# A nanobody against phosphoinositide phospholipase C

The target was phosphoinositide phospholipase C from Boreoeutheria, possibly a single domain of it.

Target sequence: MGRILNPYSRAPPGPSTSLVGYPAPASPGPGLPISQDVLLMQKGTMMRKVRSKNWKKLRYFRLQEDGMTISHARQVGARAKASFSISDVETVRNGHESELLRSLAEEFPLEQGFTIVFHGRRSNLDLVANNVEEAQIWMKGLQLLVDFVTNMDQQERLDQYRAGWSQNGDQSH

Starting nanobody, numbered sequentially along the chain: QVQLQESGGGLVQPGGSLRLSCAASGSTSGIGFMGWYRQPPGKQREWVATILGGILELYADSVKGRFAISRDNAKNTVYLQMNDLKPEDTAVYYCNASAGKRLSWGQGTQVTVSS

A model of the two together, with the target as the first chain:
Amino acid sequence: MGRILNPYSRAPPGPSTSLVGYPAPASPGPGLPISQDVLLMQKGTMMRKVRSKNWKKLRYFRLQEDGMTISHARQVGARAKASFSISDVETVRNGHESELLRSLAEEFPLEQGFTIVFHGRRSNLDLVANNVEEAQIWMKGLQLLVDFVTNMDQQERLDQYRAGWSQNGDQSH
Amino acid sequence: QVQLQESGGGLVQPGGSLRLSCAASGSTSGIGFMGWYRQPPGKQREWVATILGGILELYADSVKGRFAISRDNAKNTVYLQMNDLKPEDTAVYYCNASAGKRLSWGQGTQVTVSS
């Protein structure tokens, strides 16, 4: 299960002149969608990490430059206290699906809350954003990243099958 | 549905450059990521580069610093600028794109790096 794609890092920009010099289109369209969600996740967001009704701590969450690691710290500029990989994430749930976050609905609108669910036995991470827009940014951006990792893993398995390689069921990662 | 059309492949000498293009058509407003895979002769298909959300660029270690993925500001098109090409870059290059949970693939374009 730990067949992680090591090449998940952002390369330095190559020579940009050939890309910048591409002619404007004859027909002005919107182009490919730009996800402001991912951009804002890279800048980082102060959100509340919630472990109980009486344990809610502000933490600075951000998507690292590798595009695949989420870290959090006590405040902007502080050393990260912890991190996780997008590949550790099974799914992202809205606040309605968390009993803990529902118990806090009188303190925060449920739409400000969401839950990161990890593979395996790792505990869920319940978060409350400062507003609904920031919660949506993180939920949509995380889901995009998780979908990408899931698609890469599925494609790798299909390609191994097509190449005639046997699955080694006894080995882990 | 999203349809993808690759172009820009060809024959090039080692150290040379090529730019691949992938034009997307159909229901493109839901595209979340677009990227490139390649299949070298006799090997399984491997990931090369992806642009997520139109801005986050991710690369395989084997191509970092040599390849650059980008999007067109005005078209539903993604480019792969390939510099300092090596014989091991010889492959059929496939574009893919997501729209929600669906994944679409192009038919591929041949890149051959040979003296």

All structures and binding effects described here were computed, and none was measured.

## CDR2 and the neighbouring helices

The first mutant combined G53L and I55M in the nanobody's CDR2. In the starting design, which served as the initial reference, G53 formed a backbone hydrogen bond with the target's S35, and I55 lay against the target's L39. Predicted affinity was far lower, and the mutant could not be placed reliably on the target. A leucine may have crowded the close approach of the two backbones, although the methionine could also have contributed.

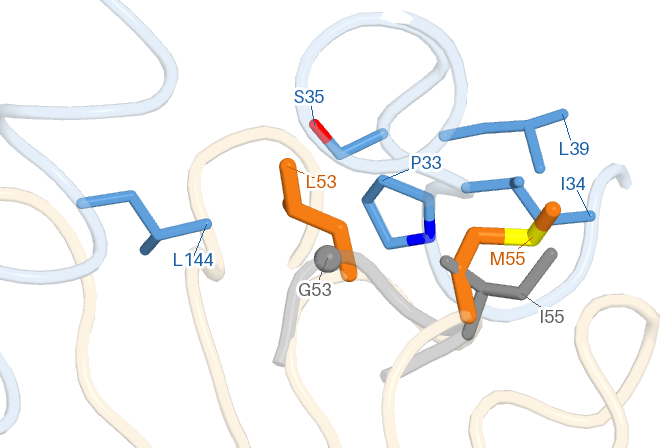
Changes G53L and I55M overlaid on the reference pose near target P33, I34, S35 and L39, with old side chains gray, new ones orange and target residues blue. The close-ups each come from a single predicted structure, whose polar contacts are dashed; the text follows the consensus of the predictions, so the two can differ.

L52Y and G53R came next, altering the same glycine and a leucine that rested on the target's L144, L145 and F148. Computed binding went down sharply, and no dependable pose emerged. Both changes added bulk and polarity beside a largely nonpolar surface, and either might have been responsible.

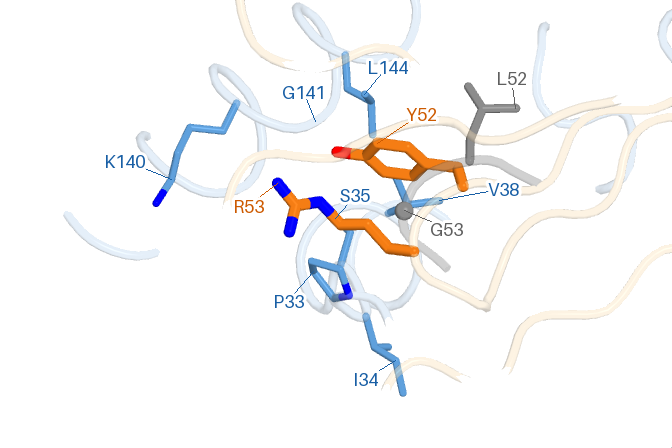
L52Y and G53R overlaid on the reference pose, with target P33, I34, S35, V38 and L144.

Another mutant paired L52I, at that same hydrophobic patch, with K101G, which removed a CDR3 lysine that touched the target's D147 and formed a salt bridge with it. The modelled interaction was essentially unchanged, and the reference was retained. In a shifted pose, I52 kept the leucine's partners, G101 made no lasting contact, and the binder's I55 reached the target's V38. An aliphatic isomer thus seemed acceptable at 52 and the salt bridge dispensable, though opposing effects could have cancelled.

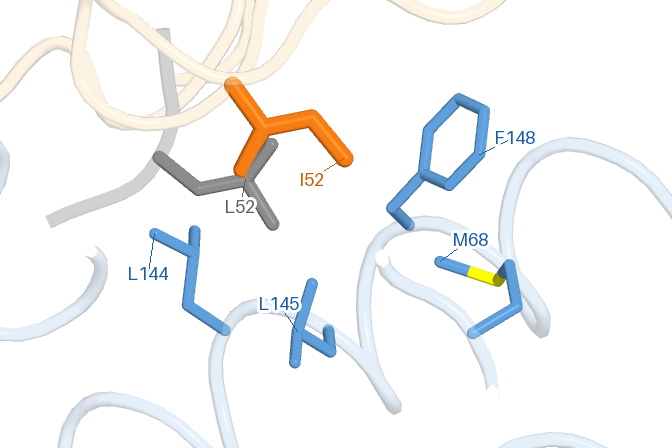
L52I beside target M68, L144, L145 and F148.

## The face around the target's F148

F33W enlarged a CDR1 aromatic residue that lay against the target's F148 and N151. Predicted affinity was higher, and this mutant became the reference. The tryptophan kept the old partners and extended to L144 and D147, probably because its broader ring covered more of the target's helix. Elsewhere, the binder's I55 gained contact with target I34 and V38, and its R71 formed a hydrogen bond to the backbone of target L32.

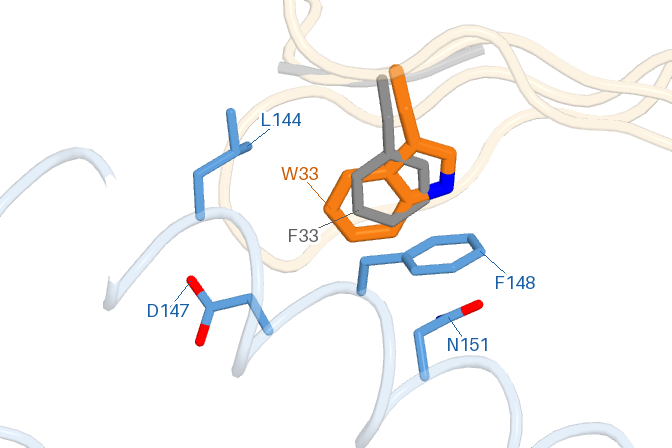
F33W with target L144, D147, F148 and N151.

T50L and L103H were then introduced together. The binder's T50 had touched the target's F148, and L103, in CDR3, had touched N151. The modelled interaction became much weaker, with no trustworthy placement of the nanobody. Leucine may have been too large for the threonine's space, or histidine too polar to substitute for L103.

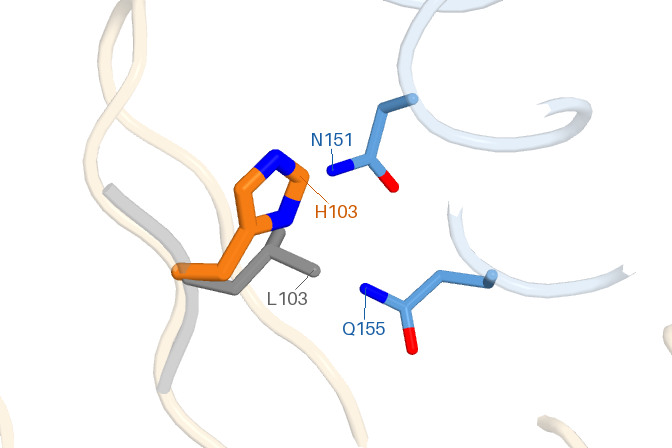
L103H overlaid on the reference pose, facing target N151 and Q155.

The following mutant carried L52F and L56S, replacing the leucine on the target's L144, L145 and F148 and another that lay against the target's G67. Computed binding fell steeply, and the pose was left undetermined. As with tyrosine earlier, a rigid ring at 52 may have fitted poorly, but serine also removed nonpolar surface at 56, so the cause remained open.

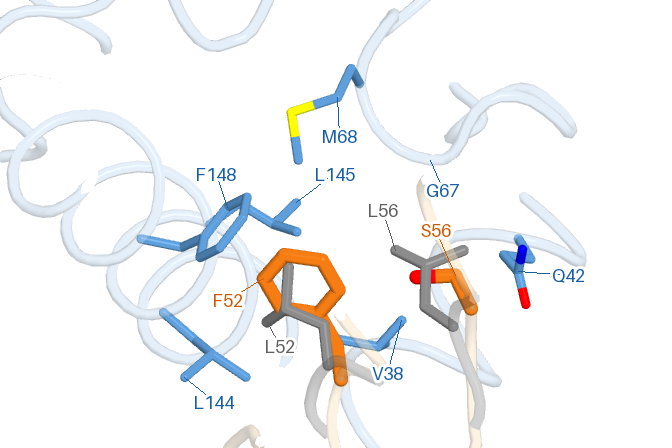
L52F and L56S overlaid on the reference pose among target G67, L144, L145 and F148.

W33Y exchanged the tryptophan spanning the target's L144, D147, F148 and N151 for a different aromatic residue. The result was a far lower predicted affinity and no reliable pose. Size alone was an unlikely explanation, since phenylalanine had supported a modelled complex. The tyrosine hydroxyl may instead have been buried without a hydrogen-bonding partner.

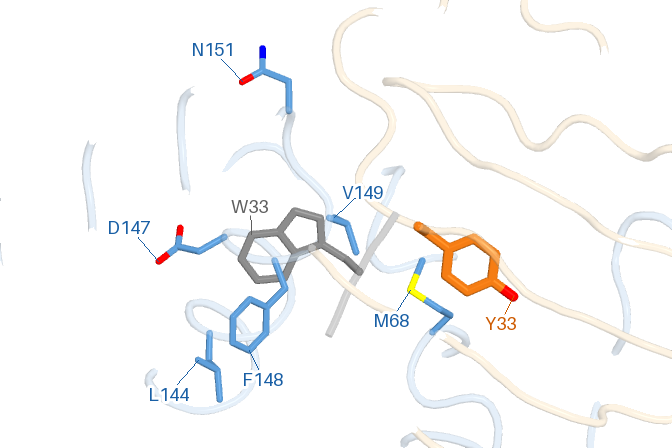
W33Y with target M68, L144, D147, F148 and N151.

## The CDR2 turn and CDR3

G53P altered only the glycine whose backbone bonded to the target's S35. Computed binding went down by a wide margin, and the complex could not be modelled with confidence. Proline lacks an amide hydrogen and restricts backbone angles, so it plausibly disturbed the turn and its approach to the target.

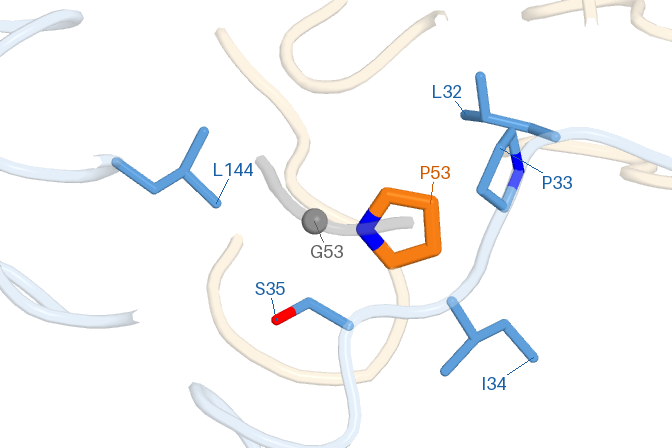
G53P overlaid on the reference pose near target L32, P33, I34 and S35.

G53A was next combined with I55V, at an isoleucine then in contact with the target's I34, V38 and L39. The modelled interaction grew stronger, and both changes were carried into a new reference. A53 preserved the backbone bond and also nestled against S35, while V55 touched only L39. The binder's I31 lost contact with target L32, and the salt bridge from K101 to target D147 disappeared. A methyl group may have filled a small gap while valine eased crowding, but neither change could be credited alone.

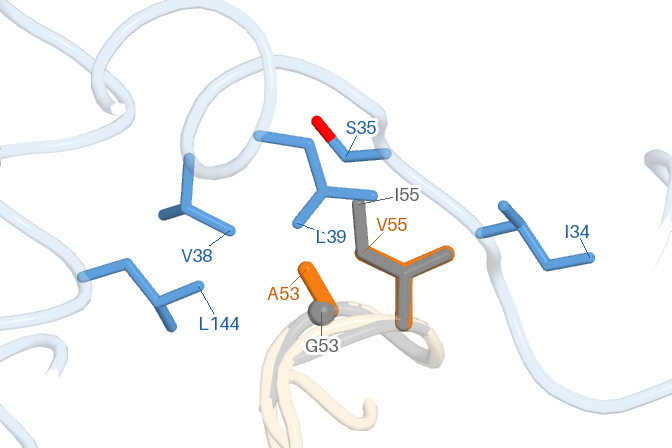
G53A and I55V, with the earlier binder overlaid on the new pose, beside target I34, S35, V38 and L39.

L103D placed an acid where the CDR3 leucine had lain along the target's N151 and Q155. Predicted affinity was much lower, and no credible pose was found. Although both target residues are polar, the leucine probably covered their hydrocarbon portions, which a short, charged side chain would do poorly. The earlier histidine mutant was consistent with this preference for a nonpolar residue.

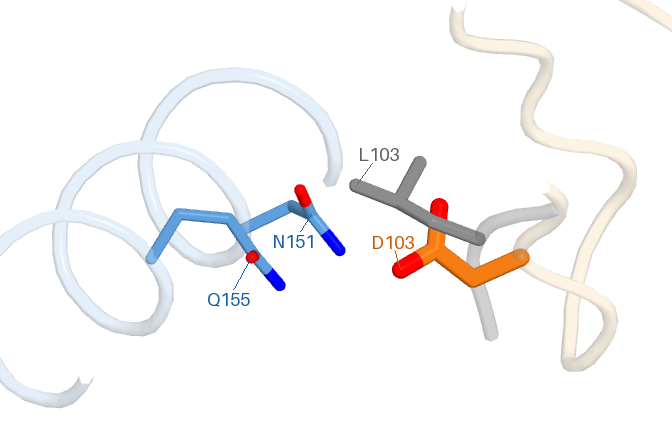
L103D overlaid on the reference pose, opposite target N151 and Q155.

V55L lengthened the side chain that rested on the target's L39. A large drop in computed binding followed. The pose shifted, L55 met the target's I34 in place of L39, and the binder's L52 picked up target L145. Valine and isoleucine both branch at the beta carbon, whereas leucine and the previously tried methionine do not, suggesting that shape mattered more here than hydrophobicity.

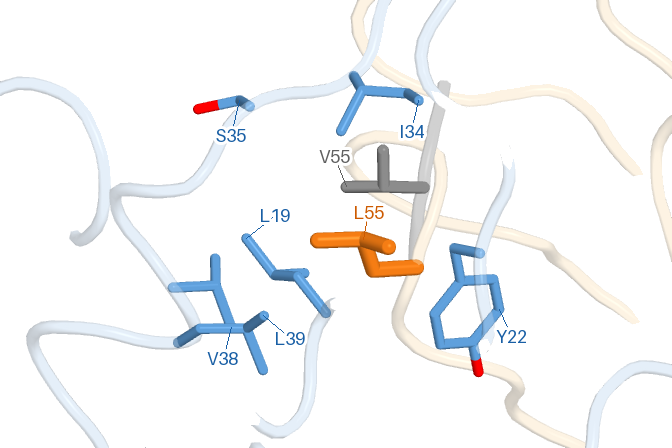
V55L among target Y22, I34, S35, V38 and L39.

## CDR1 and the far end of CDR2

W33V and L58Y changed two of the binder's contacts with the target's F148, the tryptophan also reaching L144, D147 and N151. The modelled interaction weakened greatly, leaving no well-defined pose. Valine could hardly have covered the same area as tryptophan, and this loss may have sufficed, so the effect of tyrosine at 58 was unresolved.

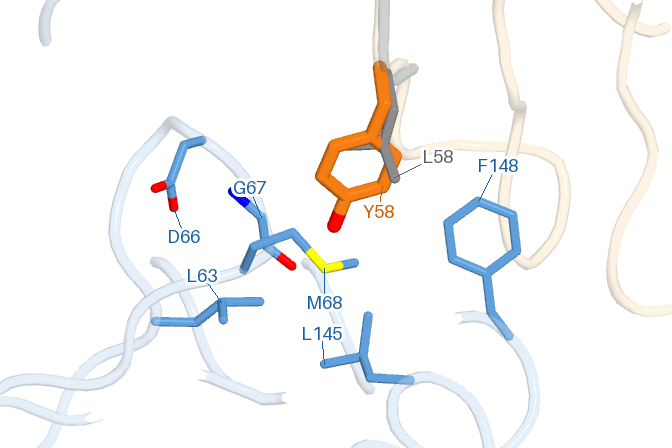
L58Y overlaid on the reference pose near target G67, M68, L145 and F148.

S29D and L56R introduced opposite charges, at a CDR1 serine that only grazed the target's P33 and a leucine then lying against the target's V38. Predicted affinity fell far below that of the reference, and the nanobody had no dependable placement. Arginine, like serine before it, may have been too polar for position 56, although neither was tested alone.

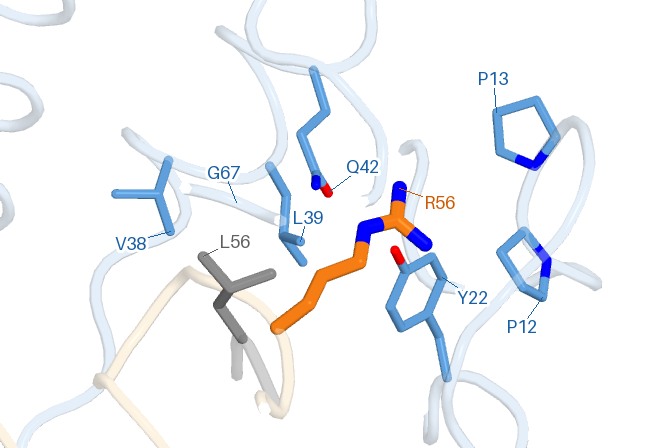
L56R overlaid on the reference pose, with target V38, L39, Q42 and G67.

W33M put a flexible, nonpolar chain in place of the ring covering the target's L144, D147, F148 and N151. Computed binding went down heavily, again without a reliable pose. Taken with the other residues tried at 33, this suggested that hydrophobicity was insufficient and that the site favored a flat aromatic ring without a hydroxyl.

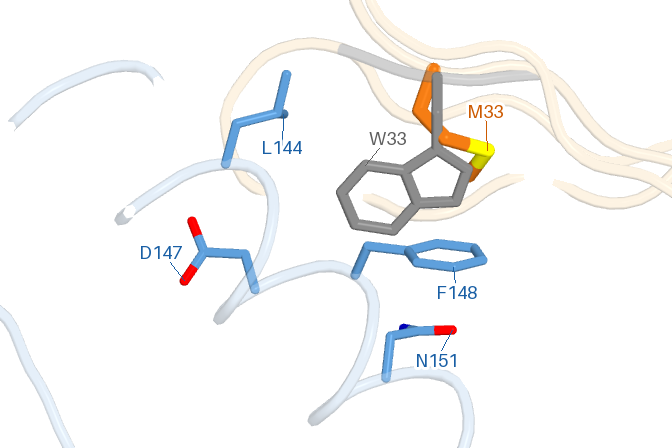
W33M overlaid on the reference pose against target L144, D147, F148 and N151.

## CDR2 between the target's P33 and G67

G54Y added a ring at a glycine that made only glancing contact with the target's P33. The modelled interaction became far weaker. Y54 settled on the target's L32 and S35, but the pose shifted, and the binder's A53 lost its backbone bond to S35 while meeting I34 and V38. The binder's M34 and R71 parted from target L32 and I34, respectively, although K101 regained its salt bridge. The tyrosine apparently made its contacts at the cost of displacing the loop.

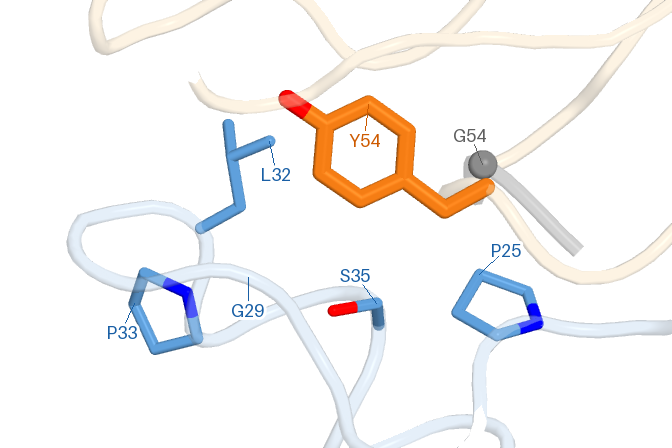
G54Y near target G29, L32, P33 and S35.

A53L was paired with E57D. The alanine had touched the target's S35 and bonded to its backbone, whereas the glutamate had no persistent target contact. Predicted affinity was considerably lower. L53 kept the backbone bond but leaned on the target's P33, and D57 remained out of contact. As the pose shifted, the binder's W47 left target F148 and its L56 left V38, while the K101 salt bridge returned. Excess bulk at 53 was the likelier cause, in line with the earlier leucine and arginine mutants, though E57D could not be excluded.

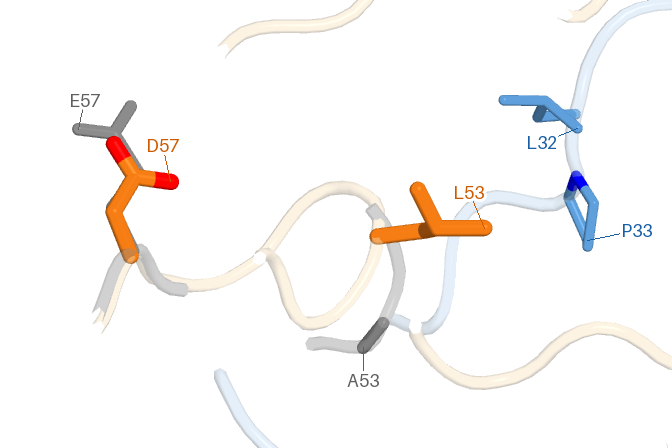
A53L and E57D, with the earlier binder overlaid on the new pose, near target L32 and P33.

L56I moved the branch point of the side chain that lay against the target's V38. Computed binding went up, and the mutant became the reference. In an altered pose, I56 rested on the target's G67, and the binder's A53 exchanged its side-chain contact with S35 for one with V38. K101 recovered its contact and salt bridge with target D147, while W47 lost target F148. Isoleucine may have seated the loop better while keeping it nonpolar, but the contacts did not clearly explain the gain.

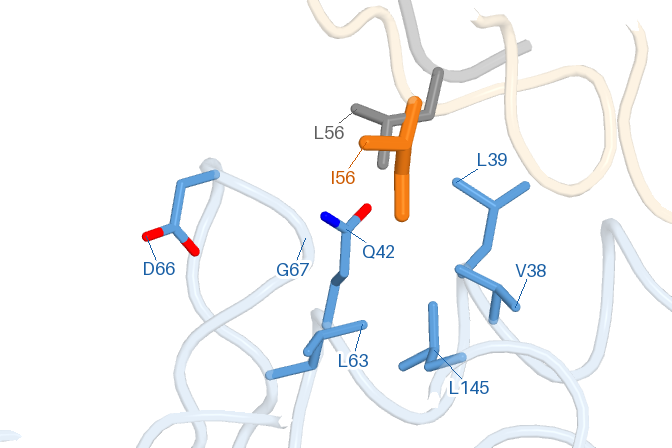
L56I among target V38, L39, Q42, D66 and G67.

## What the target wants from a binder

That last reference was the best design overall. It carried F33W, G53A, I55V and L56I, and had a confidently modelled interface and a far higher predicted affinity than the starting nanobody.

Its sequence: QVQLQESGGGLVQPGGSLRLSCAASGSTSGIGWMGWYRQPPGKQREWVATILAGVIELYADSVKGRFAISRDNAKNTVYLQMNDLKPEDTAVYYCNASAGKRLSWGQGTQVTVSS

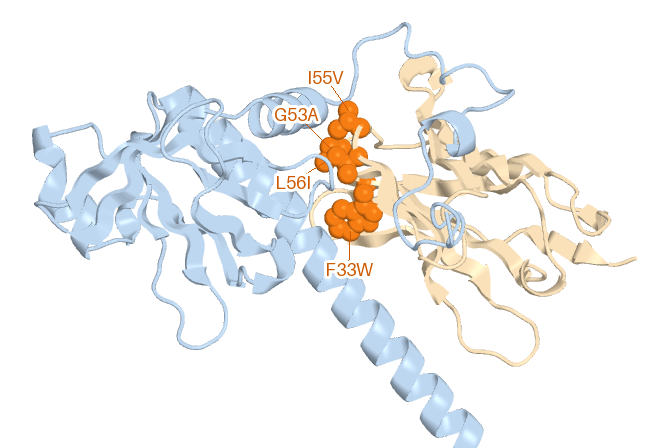
The whole final complex, with the target pale blue, the binder pale orange and side chains that differ from the start shown as orange spheres.

The predictions favored a nonpolar cluster around the target's F148, formed by the binder's W33, T50, L52 and L58. Tryptophan was preferred at 33, followed by phenylalanine, and leucine or isoleucine suited 52. In the CDR2 turn they favored small residues, alanine or glycine at 53 and glycine at 54. Beta-branched hydrophobic residues came next: valine or isoleucine at 55 against the target's L39, and isoleucine at 56 against G67. Leucine suited 103, along the target's N151 and Q155.

The binder's framework also contributed, with R45 forming a salt bridge to target D159, W47 on M152 and Q81 hydrogen-bonded to Y22, but these positions were never varied. The salt bridge between the binder's K101 and the target's D147 came and went without tracking predicted affinity.

The predictions argued against tyrosine or methionine at 33, proline at 53, tyrosine at 54, leucine at 55 and aspartate at 103. Less certainly, because the changes came in pairs, they disfavored valine at 33, leucine at 50, rings at 52, bulk at 53 and polar residues at 56.